Researcher: The surface in question is a largely helical face of a Streptomyces DUF5133 domain-containing protein, covered by an antibody Fv.

The target sequence is: MLTPDPRYLRSLLARYADLRIAQCHGERGLEQRLEDVTYTLCVATGTTRVEDALAKADALLAAPADTASGTGPAPGGAELVA

The starting binder is: VH: QVQLQESGPGLVKPSETLSLTCTVSGGSVSSSSFDWGWIRQPPGKGLEWIGSIYSSGSTYYNPSLKSRVTISVDTSKNQFSLKMNSMTAADTAVYYCARAHRISLGPRVLIIVGPFSYWGQGTLVTVSS VL: QSALTQPPSVSGAPGQRVAISCTGSSANVEDLTSVHWYQQLPRTAPKLLIYGNDLRLSGVPDRFSGSQSGTSASLVITGLQPEDEADYFCQSWDWITNATVFGTGTKVTVL

Structure prediction before any mutation:
């Protein structure tokens, strides 16, 4: 079983979060971009729904260092612990 | 519409402690959706993030400053504050408070902080004897 | 490393195109994943223009655009106007220290 590179996974999560923030600001026309990053997150995590992708990513980034590639803080996050 | 306003002394003596307060109106410091930050700018120079605080009291500091910085929140006054010890002339700057979006994507580690979308007008703090 | 590298200044005539680079110069900020851009007019607070690399905040003119590729991000101003004369800062995240990092700043001069 391959695990995704934590840096790559964090970059996808940052993009997803930025698009979610844009929706909070009332920006329109984001549906295709959200679908694209959601699909990529699902592929990277081996899931079919964004909720499952986010839960899997959270678990993968919380895993001890000896079970995955190196981990570091999330982009733009105030609190992200390996 | 959220508004942020810095308040505090404009003059601080060397080695003393700076104490600034940001008053938030049109929104709540208790919100789970936002981080509250302090950023400074020496005259004619760039922006330096000092630290941020979340409504729980969780803080996050610039590593180069964290030994002398404390940020706190007072939910009853709808304020958050900066305390910076051991001030020197190099700390002369305009100090800004600002708000950023905070998104929790998962129960453990997935917290993402966005850009600072709302800023106070800034307050000049001069360190001089 | 606690700063992103930007050119100190760029200039252009009215109507021209200018570009401002923002580069992570060390291993801990080398891959820029989410870059925000701020405009600071003289004696005013910074104002958010672009966030998440290319998302324009509502009310920002469409002559401002952002992009990112690998270790570098760019803010482009087309149709340069006299009111665009300001300082511009990028911002990203140092993923090793978990800290907000601003760029060194770029002064845009309209000739």
């Amino acid at each position: 079983m391959l695990t995704p590179d934590p840096r790559y996974l964090r970059s996808l999560l940052a993009r997803y979060a930025d698009l979610r923030i844009a929706q909070c600001h009332g920006e329109r026309g984001l549906e295709q971009r959200l679908e694209d990053v959601t699909y990529t997150l699902c592929v990277a995590t081996g899931t079919t729904r964004v909720e499952d992708a986010l839960a899997k990513a959270d678990a993968l980034l919380a895993a001890p260092a000896d079970t995955a590639s190196g981990t570091g803080p999330a982009p733009g996050g105030a609190e992200l612990v390996a | 519409q959220v508004q942020l306003q810095e308040s505090g002394p404009g003059l601080v003596k060397p080695s003393e402690t700076l104490s600034l307060t940001c008053t938030v109106s049109g929104g709540s410091v208790s919100s789970s959706s936002f981080d509250w930050g302090w950023i400074r700018q020496p005259p004619g120079k760039g922006l330096e993030w000092i630290g941020s605080i979340y409504s729980s009291g969780s803080t996050y500091y610039n590593p180069s400053l964290k030994s002398r910085v404390t940020i706190s929140v007072d939910t009853s006054k709808n304020q958050f504050s900066l305390k910076m010890n051991s001030m020197t002339a190099a700390d002369t700057a305009v100090y800004y408070c600002a708000r950023a979006h905070r998104i929790s994507l998962g129960p453990r580690v997935l917290i993402i902080v966005g850009p600072f979308s709302y800023w106070g007008q800034g307050t000049l703090v001069t360190v001089s004897s | 490393q606690s700063a992103l590298t930007q050119p100190p200044s760029v200039s252009g005539a009215p109507g021209q195109r200018v570009a401002i680079s923002c580069t992570g110069s060390s291993a801990n900020v080398e891959d820029l994943t989410s870059v925000h851009w701020y405009q600071q007019l003289p004696r005013t607070a910074p104002k958010l223009l672009i966030y998440g690399n290319d998302l324009r905040l509502s009310g920002v003119p469409d002559r401002f655009s952002g992009s990112q590729s690998g270790t570098s991000a760019s803010l482009v101003i087309t149709g340069l106007q006299p009111e665009d004369e300001a300082d511009y800062f990028c911002q990203s995240w140092d993923w090793i220290t978990n800290a907000t990092v601003f760029g060194t700043g770029t002064k845009v001069t309209v000739l």

Numbering runs sequentially along each chain, without an antibody numbering scheme. How does the binder sit?

Modeller: Heavy-chain CDR-H3 lies across the target's L13, Y16, A17 and I21 and reaches its D58. The light chain meets target R7, D18, H25 and their neighbours. All structures and binding outcomes here are computed, and none is measured. Each variant is compared with the parent sequence, meaning the best design so far.

Researcher: Light-chain L55, in CDR-L2, rests against target D18 and L19. Does L to M at position 55 improve predicted binding?

Modeller: No, it is roughly neutral. The pose shifts, but methionine keeps the same partners, so either hydrophobic side chain seems to serve.

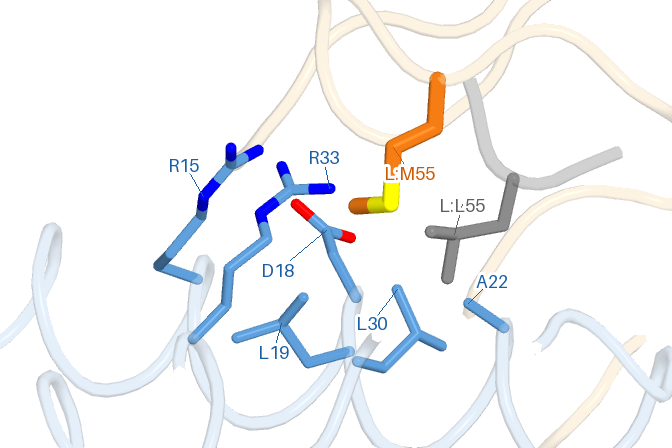
Light-chain L to M at position 55 near target D18 and L19, with the old side chain gray, the new one orange and target residues blue. Only one of the repeated predictions is pictured each time, with dashes for its possible hydrogen bonds; the discussion ignores those that don't recur across predictions.

Researcher: Take heavy-chain G to N at position 106 and P to Y at 107, with light-chain N to L at 98. G106 grazes target D58, P107 packs against it, and N98 touches target P73. Would this variant be expected to bind less well?

Modeller: No, about as well. N106 now packs against target D58, while Y107 and L98 find no lasting partner. Gains and losses may cancel.

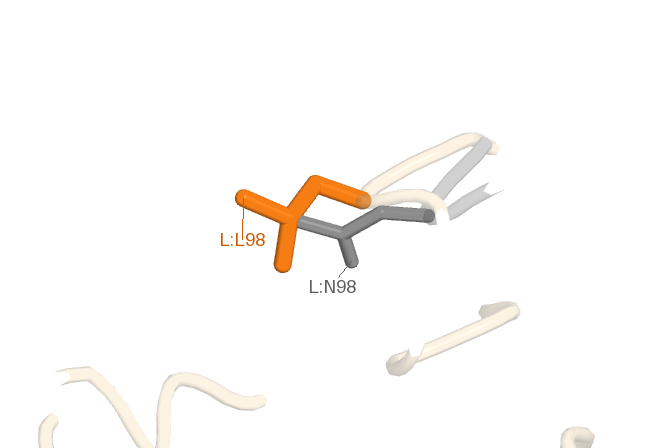
Light-chain N to L at position 98, with the old binder overlaid on the new pose and no target residue close enough to draw.

Researcher: Next are heavy-chain L to Y at position 110 and V to S at 113, with light-chain L to P at 55. L110 contacts target L13 and D58, V113 makes a backbone hydrogen bond with target G76, and L55 meets target D18 and L19. Is this a predicted improvement?

Modeller: No, a regression. Y110 and S113 lose steady contact, and P55 only brushes target E27. Lost packing in both chains probably contributes, though no single change can be blamed.

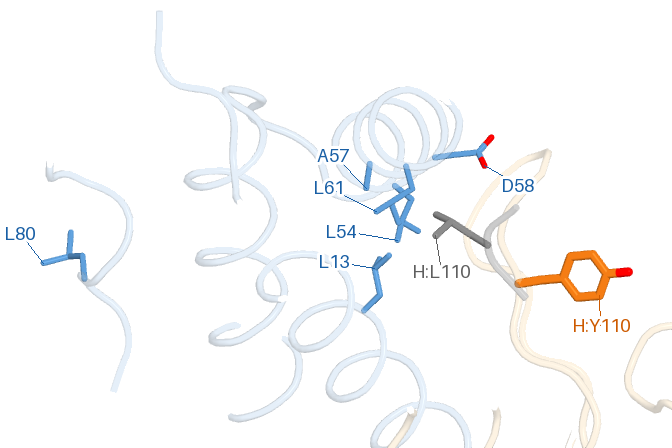
Heavy-chain L to Y at position 110 near target L13, L54 and D58.

Researcher: Heavy-chain L105 packs against target L13, Y16 and L54. Light-chain D31 forms a salt bridge with target R7, and light-chain S34 hydrogen-bonds to target D18. Is modelled binding worse after L to R at position 105, D to Q at 31 and S to N at 34?

Modeller: Yes, far worse. No reliable pose emerges, so the new contacts are unknown. Putting a charge on a hydrophobic patch while removing a salt bridge is a plausible cause.

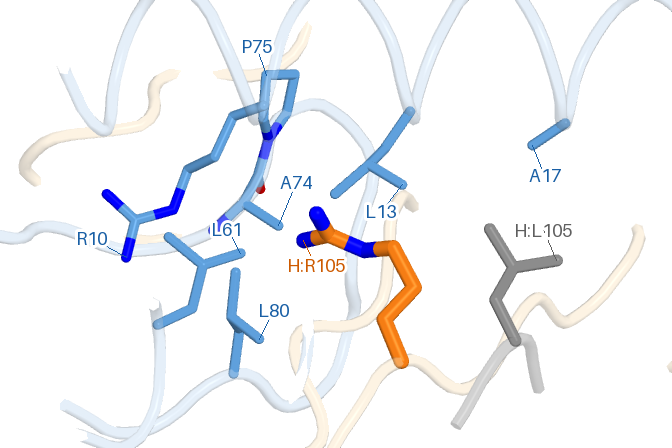
Heavy-chain L to R at position 105, overlaid on the parent pose near target R10, L13 and A17.

Researcher: Consider heavy-chain L to Y at position 105, on that same patch, with light-chain L to G at 57 and W to F at 93. L57 touches target H25, and W93 target G77. Do these changes favour or disfavour predicted binding?

Modeller: They disfavour it. Y105 keeps target Y16 and L54 but loses L13, G57 leaves target H25, and F93 meets target E79. The thinner packing may explain the decline.

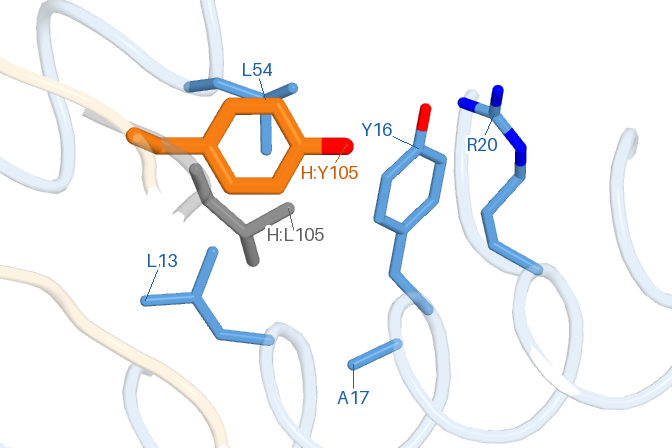
Heavy-chain L to Y at position 105 near target L13, Y16 and L54.

Researcher: Is it correct that light-chain N to L at position 98 alone, where asparagine touches target P73, is predicted to outperform the parent sequence?

Modeller: Incorrect; it is on par. Leucine holds no steady contact, suggesting that this touch on the target's glycine- and proline-rich tail matters little.

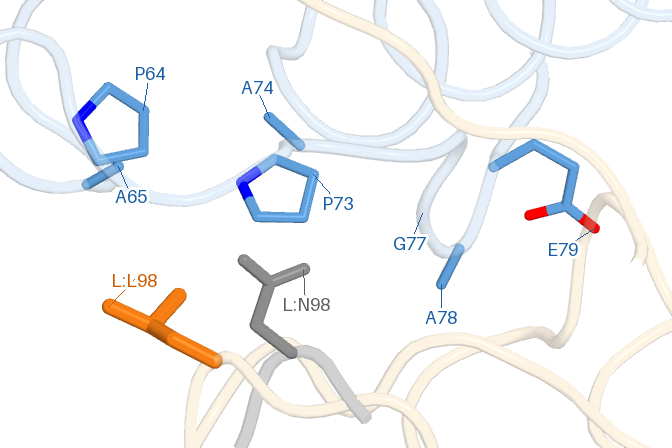
Light-chain N to L at position 98 near target P73, A74 and G77.

Researcher: Heavy-chain R108 packs against target D58 and hydrogen-bonds to it through the backbone. Does R to L at position 108 improve computed binding?

Modeller: No, it makes little difference. Leucine keeps both interactions and adds target A59 and A62. A backbone bond needs no particular side chain, which may explain the tolerance.

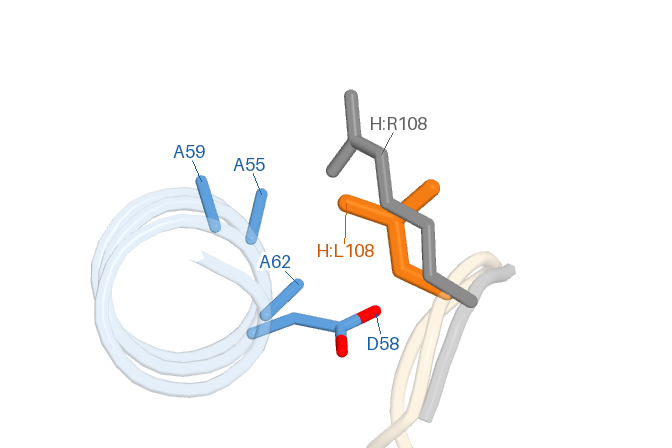
Heavy-chain R to L at position 108 near target D58, A59 and A62.

Researcher: Now take heavy-chain H to P at position 101 and R to T at 108, with light-chain W to F at 93. H101 lies against target I21 and C24, R108 against target D58, and W93 against target G77. Would predicted binding be weaker?

Modeller: No, about the same. P101 retains only target I21, T108 adds a side-chain hydrogen bond to target D58, and F93 reaches target V81. These may offset one another.

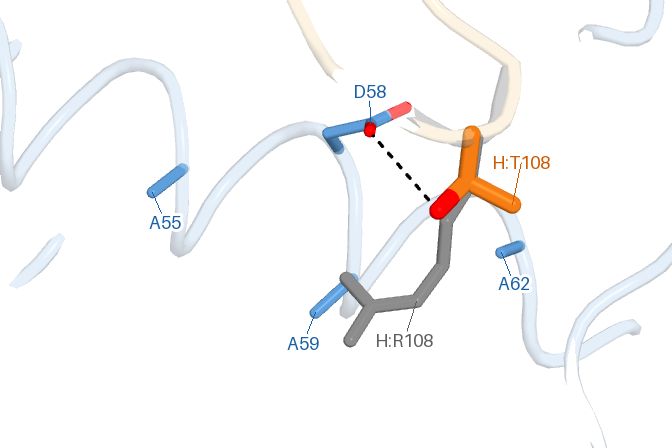
Heavy-chain R to T at position 108 near target D58 and A59.

Researcher: Light-chain W95, in CDR-L3, has no steady target contact. Does W to M at position 95 represent a predicted improvement?

Modeller: Yes, an improvement, and this becomes the parent sequence. Methionine packs against target R10, perhaps because its flexible side chain can follow arginine's aliphatic stem. The pose also shifts and sheds some CDR-L2 contacts, so the cause is uncertain.

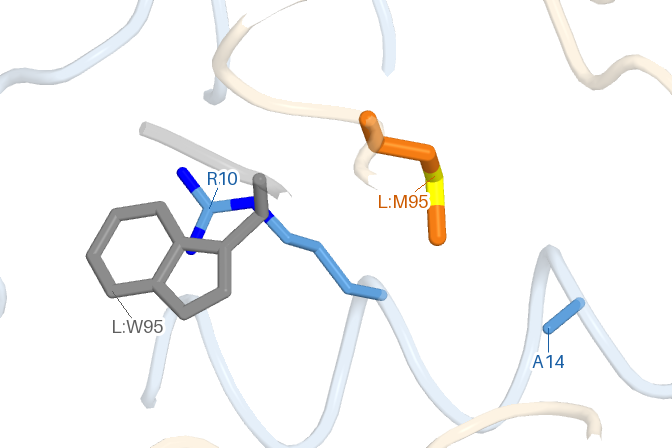
Light-chain W to M at position 95 near target R10 and A14, with the old binder overlaid on the new pose.

Researcher: Heavy-chain V113 now has no lasting partner. Is the binder expected to be worse after V to I at position 113?

Modeller: No, it binds about the same in the prediction. Isoleucine also stays clear of the target, so its extra carbon presumably has nothing to pack against.

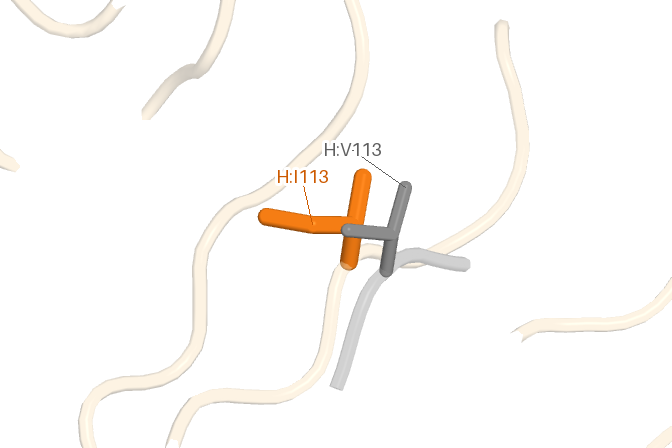
Heavy-chain V to I at position 113, with no target residue close enough to draw.

Researcher: Heavy-chain S117 just brushes target H25. Does S to A at position 117 favour or disfavour modelled binding?

Modeller: It does neither. Alanine brushes the same residue, so the hydroxyl appears to contribute little in this parent sequence.

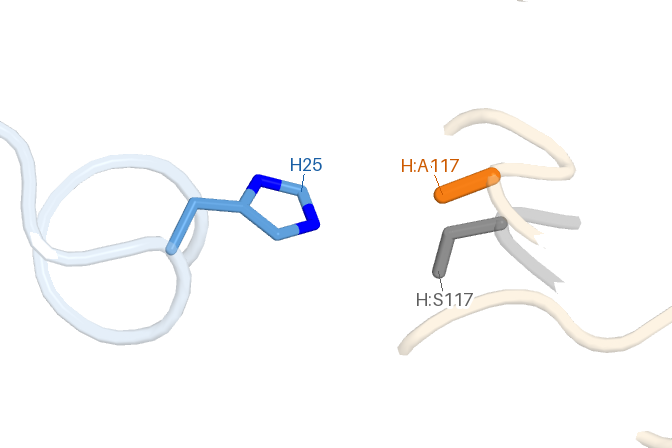
Heavy-chain S to A at position 117 beside target H25.

Researcher: Take heavy-chain L to M at position 105, with light-chain V to L at 29 and D to Y at 54. L105 packs against target L13 and Y16, V29 grazes target R7, and D54 forms a salt bridge with target R15. Is this variant predicted to outperform the parent sequence?

Modeller: No, performance is on par. M105 preserves the packing, L29 makes no steady contact, and Y54 trades the salt bridge for a hydrogen bond to target R33. Methionine seems to suit the hydrophobic patch.

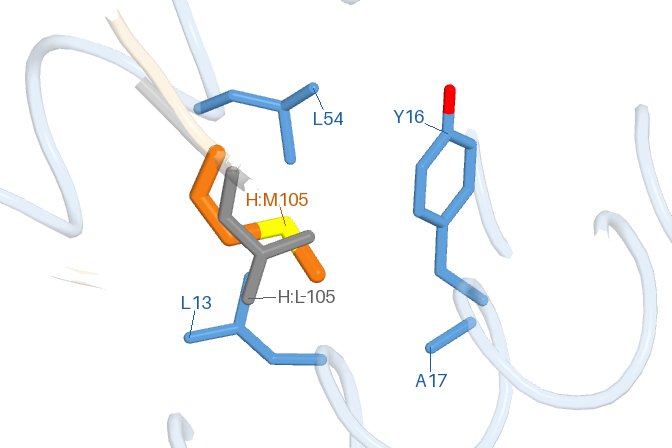
Heavy-chain L to M at position 105 near target L13 and Y16.

Researcher: What about heavy-chain H to Y at position 101 and S to T at 104, with light-chain L to K at 57? H101 touches target I21 and C24, S104 has no steady partner, and L57 touches target H25. Do they improve predicted binding?

Modeller: Yes, and all three enter the parent sequence. Y101 spans target I21, C24 and H25, K57 keeps target H25, and T104 stays unengaged. Light-chain Y51 also gains packing on target H25 and a hydrogen bond to target E27. Fuller coverage around H25 may be responsible, but no change is isolated.

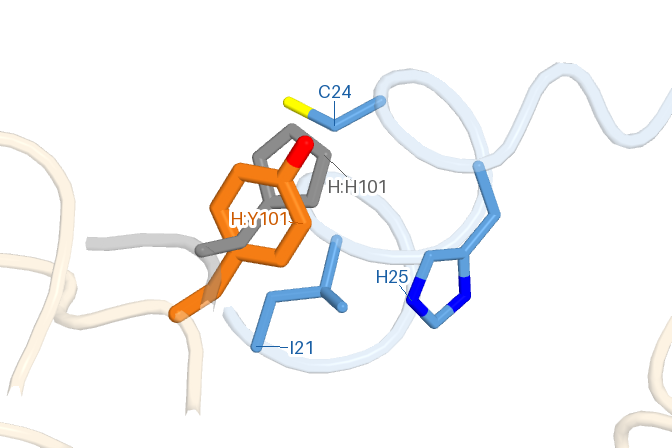
Heavy-chain H to Y at position 101 near target I21, C24 and H25.

Researcher: Next come heavy-chain R to S at position 108, and light-chain M to W at 95 and N to H at 98. R108 rests on target D58, M95 on target R10, and N98 has no steady contact. Would this variant be expected to bind less well?

Modeller: No, about as well. S108 makes a backbone hydrogen bond to target D58, and H98 skims target A74. W95 now reaches target R10, L13 and A14, so methionine's earlier advantage may depend on the pose.

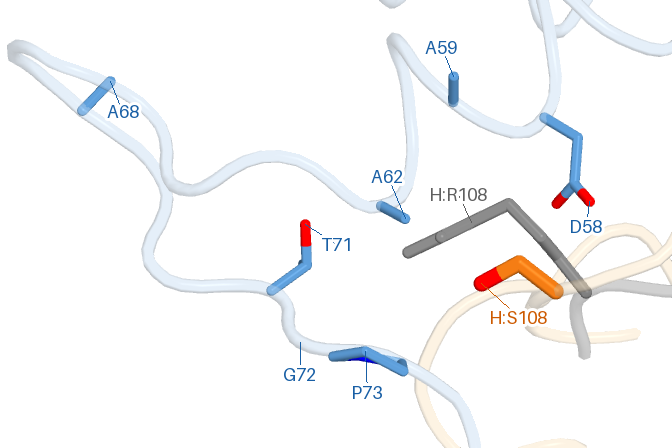
Heavy-chain R to S at position 108 near target D58, A59 and A62.

Researcher: Consider heavy-chain Y to S at position 101, with light-chain E to F at 30 and N to D at 98. Y101 covers target I21, C24 and H25, E30 lightly touches target R7 and R10, and N98 is unengaged. Is this a predicted improvement?

Modeller: No, a large regression. S101 keeps only target I21, and F30 and D98 hold nothing steadily. Heavy-chain S117 and light-chain Y51 lose their hydrogen bonds to target H25. Proline at 101 was tolerated earlier, so shrinking this residue may be only part of the cause; losing an acid near the target's arginines could also matter.

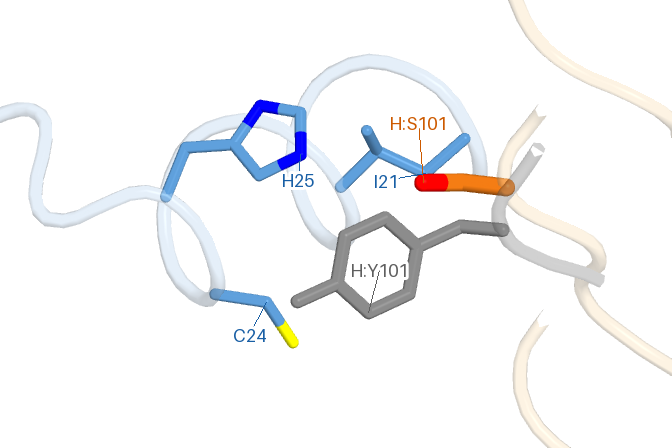
Heavy-chain Y to S at position 101 near target I21, C24 and H25.

Researcher: Heavy-chain I112 packs against target L13 and A17. Light-chain framework residue Y51 lies on target A22 and H25 and hydrogen-bonds to H25 and E27, while light-chain G52 grazes target D18. Is modelled binding worse after I to L at position 112, Y to L at 51 and G to I at 52?

Modeller: Yes, it is worse. L112 meets target A14, A17 and I21, and I52 packs against target D18. L51 keeps its packing but has no hydroxyl for those hydrogen bonds. That loss may contribute, as may heavy-chain L110 leaving target D58.

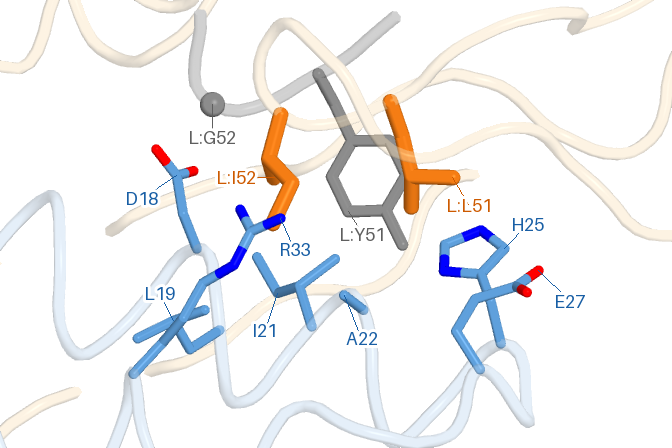
Light-chain Y to L at position 51 and G to I at 52 near target D18, A22, H25 and E27.

Researcher: Heavy-chain S117 now hydrogen-bonds to target H25. Does S to P at position 117 favour or disfavour predicted binding?

Modeller: It disfavours it. Proline loses the contact, and light-chain Y51 loses its bond to target H25 too, although heavy-chain Y101 gains one. Since alanine was tolerated in an earlier parent sequence, proline's backbone constraint may matter alongside the missing hydroxyl.

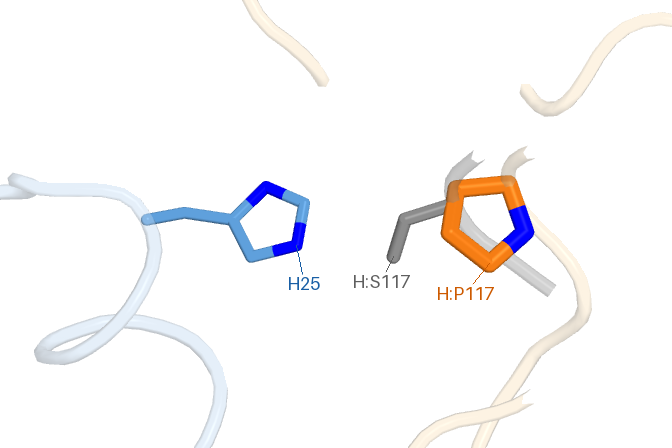
Heavy-chain S to P at position 117 beside target H25.

Researcher: Take heavy-chain R to H at position 108, V to G at 109 and I to Y at 112. R108 contacts target D58, V109 target G72 and P75, and I112 target L13 and A17. Is it correct that this variant is predicted to outperform the parent sequence?

Modeller: Correct, and all three are carried forward. H108 packs against target D58 and A59 with a backbone hydrogen bond to D58, which G109 only grazes. Y112 lies along target A14, A17, D18 and I21 and hydrogen-bonds to D18. A ring with a polar tip plausibly suits this mixed surface, though the three changes share the credit.

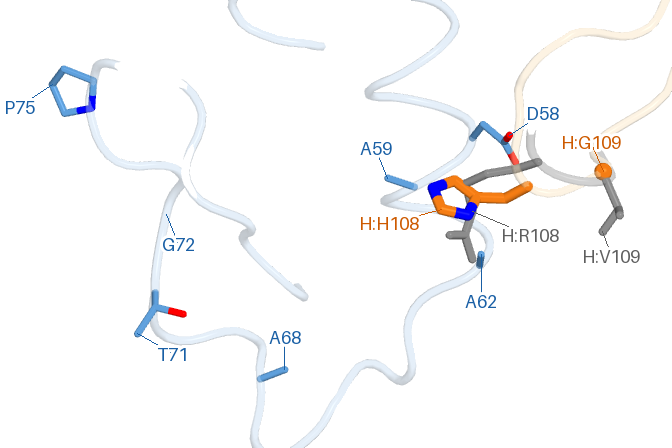
Heavy-chain R to H at position 108 and V to G at 109 near target D58, A59 and A62.

Researcher: Which design is best overall?

Modeller: That variant, which has a confidently modelled interface and is predicted to bind far better than the start. It carries heavy-chain Y101, T104, H108, G109 and Y112, with light-chain K57 and M95.

Its sequence is: VH: QVQLQESGPGLVKPSETLSLTCTVSGGSVSSSSFDWGWIRQPPGKGLEWIGSIYSSGSTYYNPSLKSRVTISVDTSKNQFSLKMNSMTAADTAVYYCARAYRITLGPHGLIYVGPFSYWGQGTLVTVSS VL: QSALTQPPSVSGAPGQRVAISCTGSSANVEDLTSVHWYQQLPRTAPKLLIYGNDLRKSGVPDRFSGSQSGTSASLVITGLQPEDEADYFCQSWDMITNATVFGTGTKVTVL

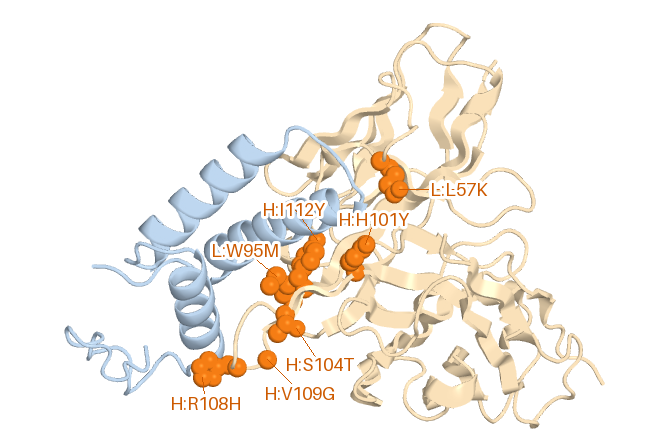
The final complex, with the target pale blue, the binder pale orange and side chains that differ from the start as orange spheres.

Researcher: What does this target want from a binder?

Modeller: The predictions favour broad coverage of the helical face from target R7 to H25, plus contact at target D58. On the heavy chain, that means tyrosine at 101 and 112, aliphatic residues at 103 and 110, and leucine or methionine at 105 against target L13. Position 108 accepts varied side chains, probably because its backbone can bond to D58.

They also favour hydrogen-bonding groups at heavy-chain 117 and light-chain 51 for target H25, and at light-chain 34 for target D18. Light-chain 55 and 95 suit hydrophobic residues, and an acid in CDR-L1 complements target R7. Contacts with the target's tail appear dispensable.

Avoid proline at heavy-chain 117. With less certainty, since they come bundled with other changes, the predictions also argue against arginine or tyrosine at heavy-chain 105, tyrosine at 110 and serine at 101, and against removing light-chain Y51 or the CDR-L1 acids.